Q: How does a binder grip a helical surface where glutamines and charged side chains sit beside leucine, methionine and tryptophan? That is the problem posed by this DUF3106 domain-containing protein from Myxococcota.

The target sequence: MNGLMEATRQRLEHWETRLQRALTRSSPAAQARIQRELMELWDRKHALPELSEEQLRTLHTHLQREPSEWLRTPMASAA

The starting nanobody: QVQLQESGGGLVQPGGSLRLSCAASGTIFSINIMGWYRQAPGKERELVASILSSGNPAYAESVEGRFTISRDNVKNTLYLQMNSLKPEDTAMYYCRDLYSASWGQGTQVTVSS

The two are predicted to dock like this:
């Protein structure tokens, strides 16, 4: 069992819930950006089982911050 | 390909109620984030309610307490119960899978005395 994967999933779901509420209460201009961020988090949540250990650590680290701060960051490079 | 078919709109008096339905196909409905949007003449399309795959709902301030979004993952159907309708709720209503670029034809809701 991978504890990091489970912790990462919980962080993804935390941000998903926060972004959903923000989306529904935002101006139309802000909604487009927030919807794109939600789509990115959804994709990552469903790809979790296929991530390498390095990719998982990188994602987990990013999830300590608001998605708007890191989603414009390129895919993690191999270490 | 995602296909969305809205229904249940109509003409209703202020204070009345309507229940909108959205039949979805071409997607795995149970894992998607879904939403109801509306567009009044001359205005931008706005998201009024959303629902996560978990069933957790969220609402725009203008409709909170009056509208209820729900989903039926067996029937692949999204619902919007609209109570205490106001003339300001008059709009074309669309459902959307938040990952989809496409929109359905919508269902018209008209609230007038």
């Amino acid at each position: 069992m991978n504890g990091l994967m489970e912790a990462t999933r919980q962080r993804l779901e935390h941000w998903e819930t926060r972004l959903q509420r923000a989306l529904t209460r935002s101006s139309p201009a802000a909604q487009a950006r927030i919807q794109r961020e939600l789509m990115e988090l959804w994709d990552r949540k469903h790809a979790l089982p296929e991530l390498s250990e390095e990719q998982l650590r990188t994602l987990h680290t990013h999830l300590q911050r608001e998605p708007s701060e890191w989603l414009r960051t390129p895919m993690a490079s191999a270490a | 390909q995602v296909q969305l078919q809205e229904s249940g709109g109509g003409l209703v008096q202020p204070g009345g109620s309507l229940r909108l339905s959205c039949a979805a196909s071409g997607t795995i409905f149970s894992i998607n984030i879904m939403g109801w949007y509306r567009q009044a003449p001359g205005k931008e399309r706005e998201l009024v309610a959303s629902i996560l795959s978990s069933g957790n709902p969220a609402y725009a301030e203008s409709v909170e307490g009056r509208f209820t979004i729900s989903r039926d993952n067996v029937k692949n159907t999204l619902y919007l119960q609209m109570n205490s309708l106001k003339p300001e709720d008059t709009a074309m209503y669309y459902c959307r899978d938040l990952y989809s670029a496409s929109w359905g034809q919508g269902t018209q809701v008209t609230v007038s005395s």

A: It has to cover greasy side chains while giving buried polar groups new partners. Every structure and binding verdict here comes from computation, not experiment. Numbering is sequential along each chain, with no antibody scheme, and residues are the binder's unless labelled as the target's.

Q: In the CDR2 loop, Ile51 grazes target Gln20, and Tyr59 grazes target Thr24 and Arg25. Do Ile51Tyr and Tyr59Leu improve binding?

A: No, predicted binding is far worse. No reliable pose emerges, so the contacts offer no explanation.

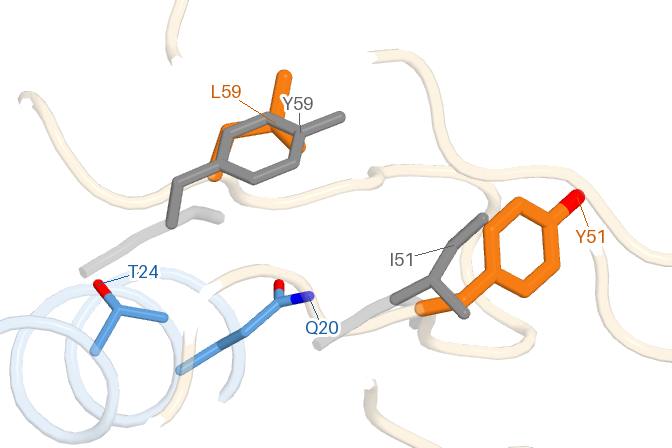
Tyr59Leu and Ile51Tyr near target Gln20 and Thr24, with old side chains gray, new ones orange and target residues blue. Here and below, any dashes link polar atoms that lie close in one sampled model; the text goes by what most predictions agree on, which may be fewer bonds.

Q: Asn32 in CDR1 brushes target Trp42, Ala58 in CDR2 rests on target Gln20 and Thr24, and Leu98 in CDR3 makes a backbone hydrogen bond to target Gln35. Good or bad: Asn32His, Ala58Val and Leu98Ile?

A: Very bad, by prediction. The binder cannot be placed confidently, and no single swap can be blamed.

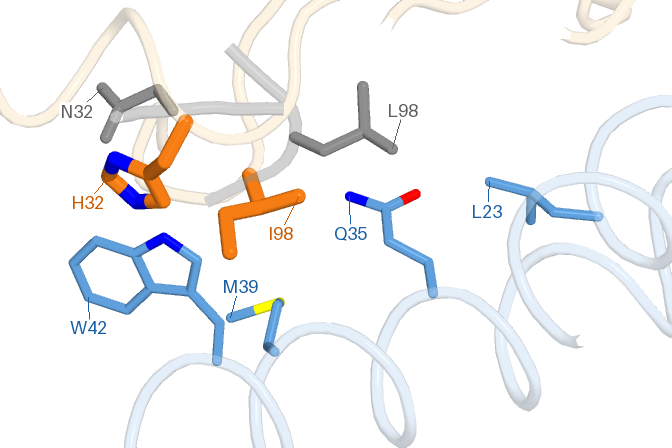
Leu98Ile and Asn32His, overlaid on the earlier pose, with target Leu23, Gln35, Met39 and Trp42.

Q: Ser50 in CDR2 hydrogen-bonds to target Gln20 and Thr24. Is Ser50Thr, with Tyr59Leu and Leu98Ile, an improvement or a regression?

A: A predicted improvement, making this the best design so far. Thr50 keeps the side-chain bonds, loses a backbone bond to target Gln20 and presses against target Thr24. Leu59 and Ile98 behave like their predecessors, while Tyr99 shifts from target Trp42 to target Leu38. Threonine's methyl plausibly adds packing while preserving the hydroxyl, though its effect isn't isolated.

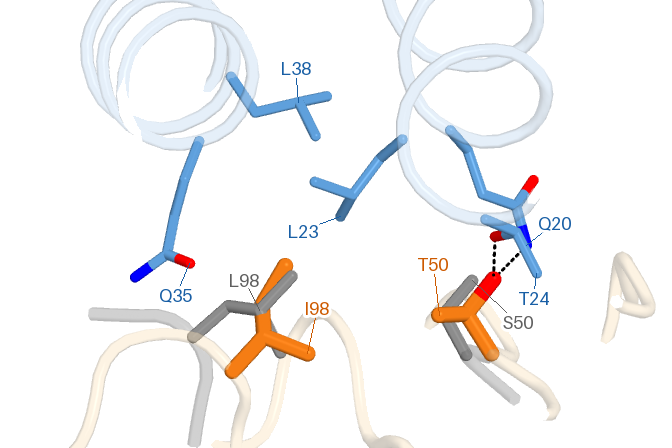
Ser50Thr and Leu98Ile with target Gln20, Leu23, Thr24, Gln35 and Leu38.

Q: Asn32 and Ile51 only skim target Trp42 and Gln20, respectively. Do Asn32His and Ile51Tyr strengthen binding?

A: No, it is predicted to fall sharply. His32 finds no steady contact, and Tyr51 stays peripheral. Tyr37 and Asn56 gain hydrogen bonds to target Gln35 and Thr17, but Thr50 loses its bond to target Thr24, and Ile98 its bond to target Gln35, suggesting a less favorable seating.

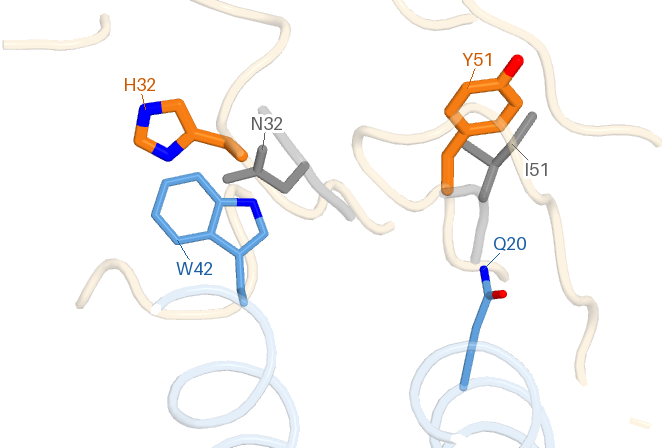
Asn32His and Ile51Tyr with target Gln20 and Trp42.

Q: Thr50 bonds to target Gln20 and Thr24, and Tyr99 in CDR3 lies against target Leu38 and Met39. Good or bad: Thr50Ala with Tyr99Leu?

A: Bad, with a large predicted loss and no dependable pose. Removing the hydroxyl, the aromatic ring or both could be responsible.

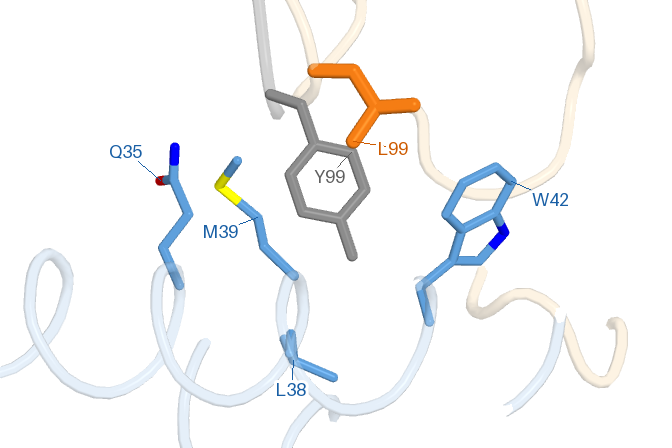
Tyr99Leu, overlaid on the earlier pose, with target Gln35, Leu38, Met39 and Trp42.

Q: At those same positions, are Thr50Tyr and Tyr99Phe an improvement or a regression?

A: A large computed regression, with the placement uncertain. Phenylalanine keeps the ring, so crowding by Tyr50 is the likelier cause, although Tyr99's hydroxyl is also gone.

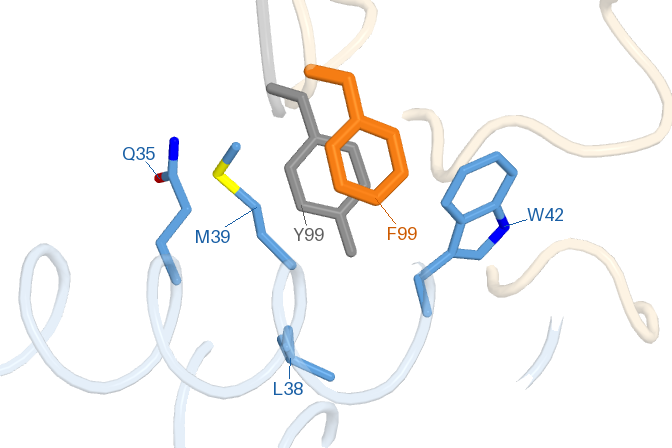
Tyr99Phe, overlaid on the earlier pose, with target Gln35, Leu38, Met39 and Trp42.

Q: Leu52 in CDR2 leans on target Glu16 and Gln20, sharing the latter with Thr50. Do Thr50Met and Leu52Ile help?

A: No, modelled binding is much weaker, without a convincing pose. Methionine cannot replace threonine's hydrogen bonds, and isoleucine's branching may fit poorly.

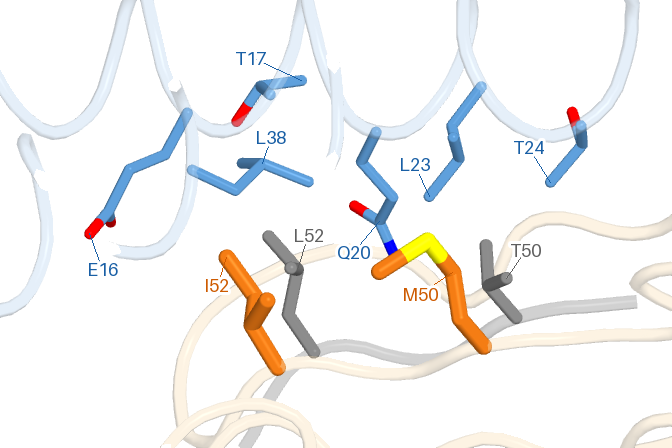
Thr50Met and Leu52Ile with target Glu16, Thr17, Gln20, Leu23, Thr24 and Leu38.

Q: Asn56 in CDR2 also bonds to target Gln20, through backbone and side chain. Good or bad: Thr50Leu with Asn56Asp?

A: Very bad in the prediction, which settles on no trustworthy pose. Both swaps remove hydrogen-bond donors, possibly leaving that glutamine unsatisfied.

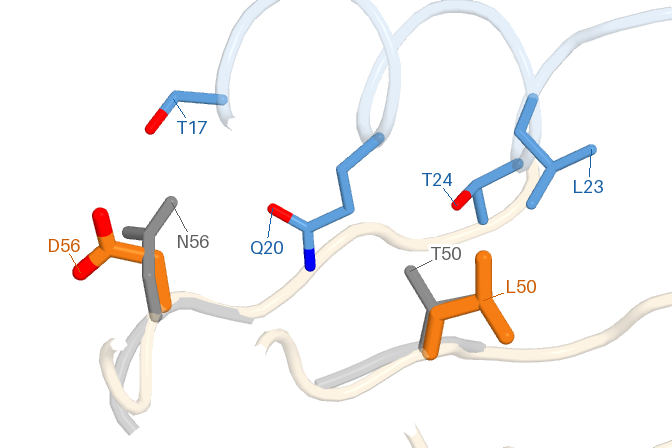
Thr50Leu and Asn56Asp, overlaid on the earlier pose, with target Thr17, Gln20, Leu23 and Thr24.

Q: Thr50Asp and Asn56Tyr replace the same partners of target Gln20. Improvement or regression?

A: A steep predicted regression, with no reliable complex. Burying aspartate's charge is probably costly, and tyrosine is a bulky substitute for an amide.

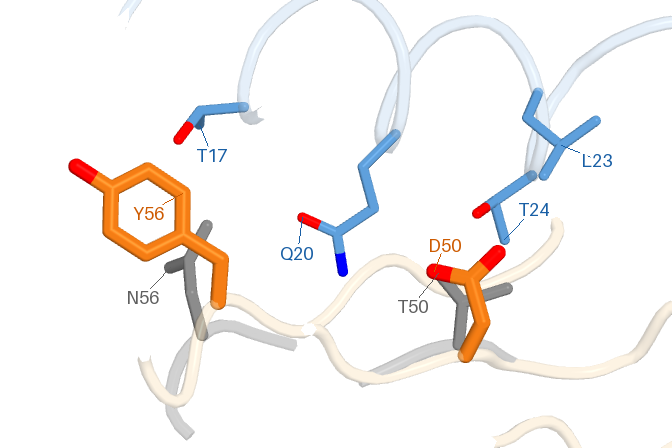
Thr50Asp and Asn56Tyr, overlaid on the earlier pose, with target Thr17, Gln20, Leu23 and Thr24.

Q: Do histidines there, Thr50His and Asn56His, make it bind better?

A: No, expected binding is far worse, and the pose is unresolved. Histidine can hydrogen-bond, but its ring may not fit the geometry around target Gln20.

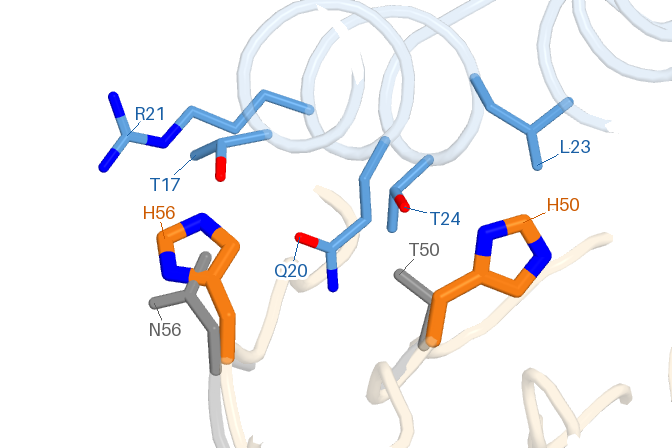
Thr50His and Asn56His, overlaid on the earlier pose, with target Thr17, Gln20, Arg21, Leu23 and Thr24.

Q: Asn32 brushes target Trp42, while Thr50 holds target Gln20 and Thr24. Good or bad: Asn32Leu with Thr50Leu?

A: Bad, by a wide computed margin, with no credible placement. The missing hydroxyl at 50 is again a suspect, though it isn't the only change.

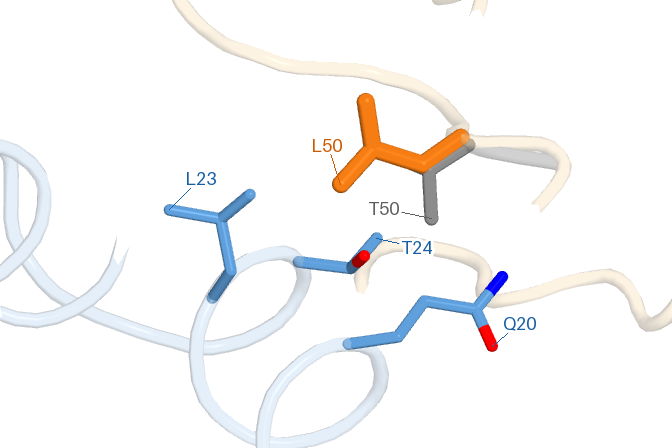
Thr50Leu, overlaid on the earlier pose, with target Gln20, Leu23 and Thr24.

Q: Leu52 rests on target Glu16 and Gln20, and Pro57 in CDR2 grazes the latter. Are Leu52Val and Pro57Thr an improvement or a regression?

A: A predicted regression. Val52 reaches only target Gln20, which Thr57 merely skims. Asn56 gains a bond to target Thr17, but Ile98 loses its bond to target Gln35, and Tyr99 leaves target Leu38. A shorter side chain or a loop loosened without proline might shift the binder.

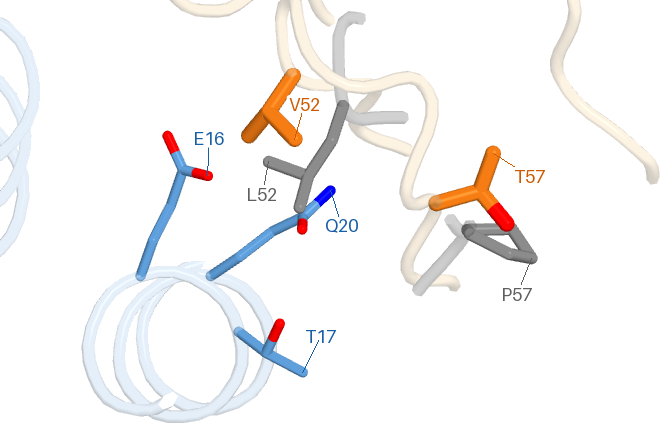
Leu52Val and Pro57Thr with target Glu16, Thr17 and Gln20.

Q: Ile51 and Pro57 hardly reach target Gln20. Do Ile51Arg and Pro57Tyr raise binding?

A: No, predicted binding drops greatly, leaving no firm pose. Such faint contacts don't explain it, though the loop's shape may be disturbed.

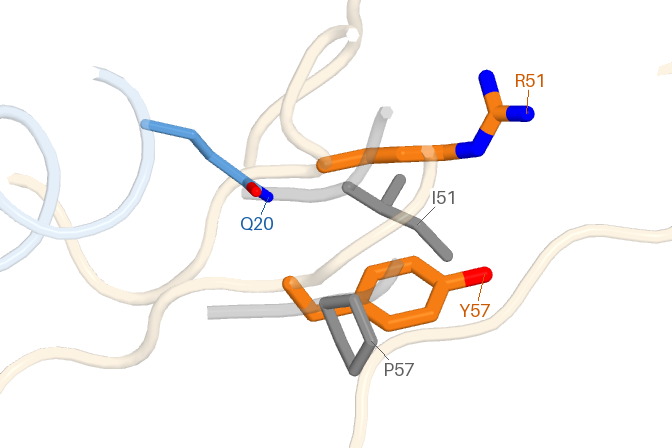
Pro57Tyr and Ile51Arg, overlaid on the earlier pose, with target Gln20.

Q: Asn32 skims target Trp42, and Ala58 sits against target Gln20 and Thr24. Good or bad: Asn32His with Ala58Gln?

A: Good, by prediction, and both join the best design so far. His32 hydrogen-bonds to target Glu16 and lies against target Leu38 and Trp42. Gln58 keeps alanine's contacts and adds packing and a hydrogen bond with target Arg21. Leu47 picks up target Gln31, while Ile33 and Tyr99 lose target Leu38. Both new side chains seem to combine reach with polarity, so either could drive the gain.

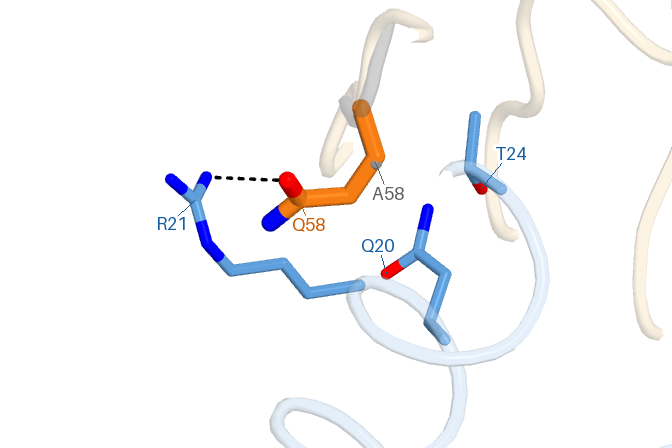
Ala58Gln with target Gln20, Arg21 and Thr24.

Q: Thr50 bonds to target Gln20 and Thr24, Leu52 covers target Glu16 and Gln20, and Tyr99 now meets target Gln35 and Met39. Improvement or regression: Thr50Ser, Leu52Ser and Tyr99Trp?

A: A modelled regression. Trp99 bonds to the backbone of target Gln35 and covers target Leu38, Met39 and Trp42, and Ile98 gains target Leu23. However, Ser50 keeps its bonds without the packing, Ser52 makes little contact, and His32 loses target Glu16, Leu38 and Trp42. Tryptophan may displace His32, or the serines may give too little support.

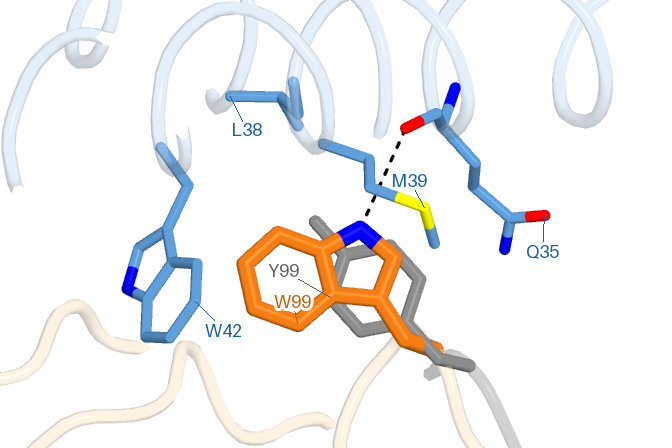
Tyr99Trp with target Gln35, Leu38, Met39 and Trp42.

Q: With Ile51 grazing target Gln20 and Leu52 against target Glu16 and Gln20, do Ile51Tyr and Leu52His improve binding?

A: Yes, predicted binding goes up, and both are carried forward. His52 hydrogen-bonds to target Glu16 and meets target Trp42, while Tyr51 remains peripheral. Ile33 regains target Leu38, and Gln58 loses its bond to target Arg21. A polar ring plausibly suits a carboxylate and an indole better than leucine does, though Tyr51 may contribute indirectly.

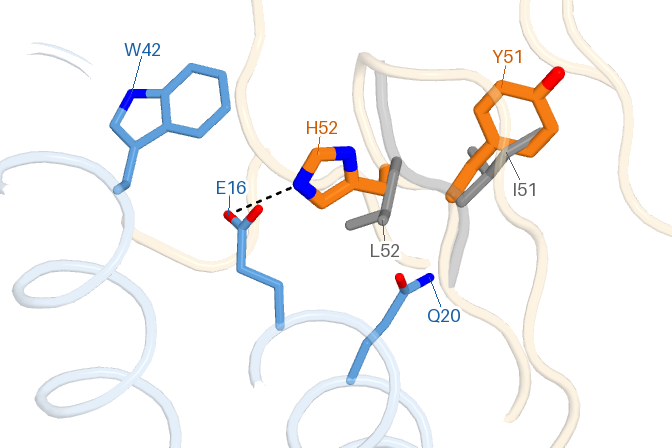
Leu52His and Ile51Tyr with target Glu16, Gln20 and Trp42.

Q: Leu59 now makes a backbone bond to target Arg25, Ile98 bonds to and presses on target Gln35, and Tyr99 meets target Gln35 and Met39. Good or bad: Leu59Ser, Ile98Thr and Tyr99Leu?

A: Very bad for expected binding, with no secure pose. Backbone bonds could in principle survive, so lost packing or loop support is a reasonable guess.

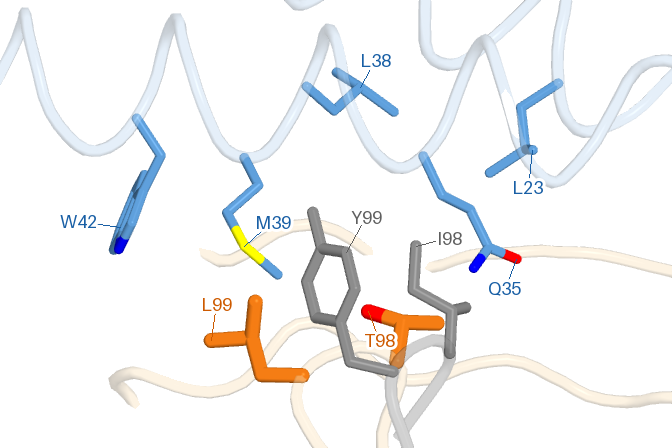
Ile98Thr and Tyr99Leu, overlaid on the earlier pose, with target Leu23, Gln35, Leu38, Met39 and Trp42.

Q: Which design is best overall?

A: The one carrying Asn32His, Ser50Thr, Ile51Tyr, Leu52His, Ala58Gln, Tyr59Leu and Leu98Ile. It is predicted to bind far better than the start, with a confidently modelled interface.

Its sequence: QVQLQESGGGLVQPGGSLRLSCAASGTIFSIHIMGWYRQAPGKERELVATYHSSGNPQLAESVEGRFTISRDNVKNTLYLQMNSLKPEDTAMYYCRDIYSASWGQGTQVTVSS

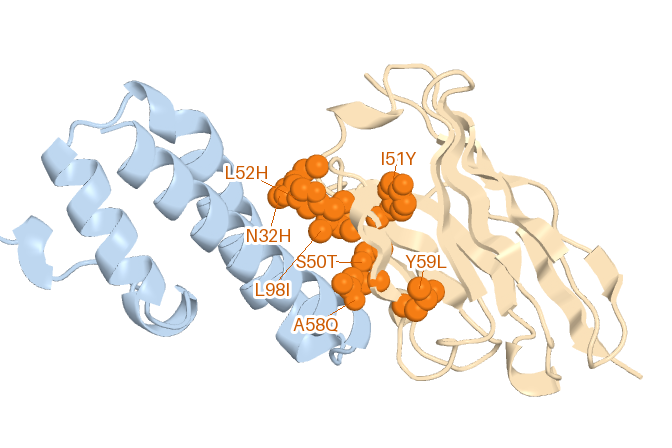
The final complex, with the target pale blue, the binder pale orange and side chains that differ from the start as orange spheres.

Q: What does this target want from a binder?

A: The predictions favor a small hydroxyl side chain at 50, with threonine in the best design, bonding to target Gln20 and Thr24 while Asn56 also holds that glutamine. They favor histidines at 32 and 52, each spanning target Glu16 and Trp42, and glutamine at 58 reaching target Arg21. Ile33, Ile98 and Tyr99 supply hydrophobic bulk along target Gln35, Leu38 and Met39. In the framework, Leu47 covers target Leu23 and Glu64 forms a salt bridge with target Arg25, though neither is varied.

They disfavor designs that put anything but serine or threonine at 50, replace Asn56, shrink 52 or remove the ring at 99, although all these swaps come with others. Context matters too: Asn32His with Ile51Tyr is predicted to be far worse on an earlier background, yet both belong to the best design once Gln58 and His52 accompany them.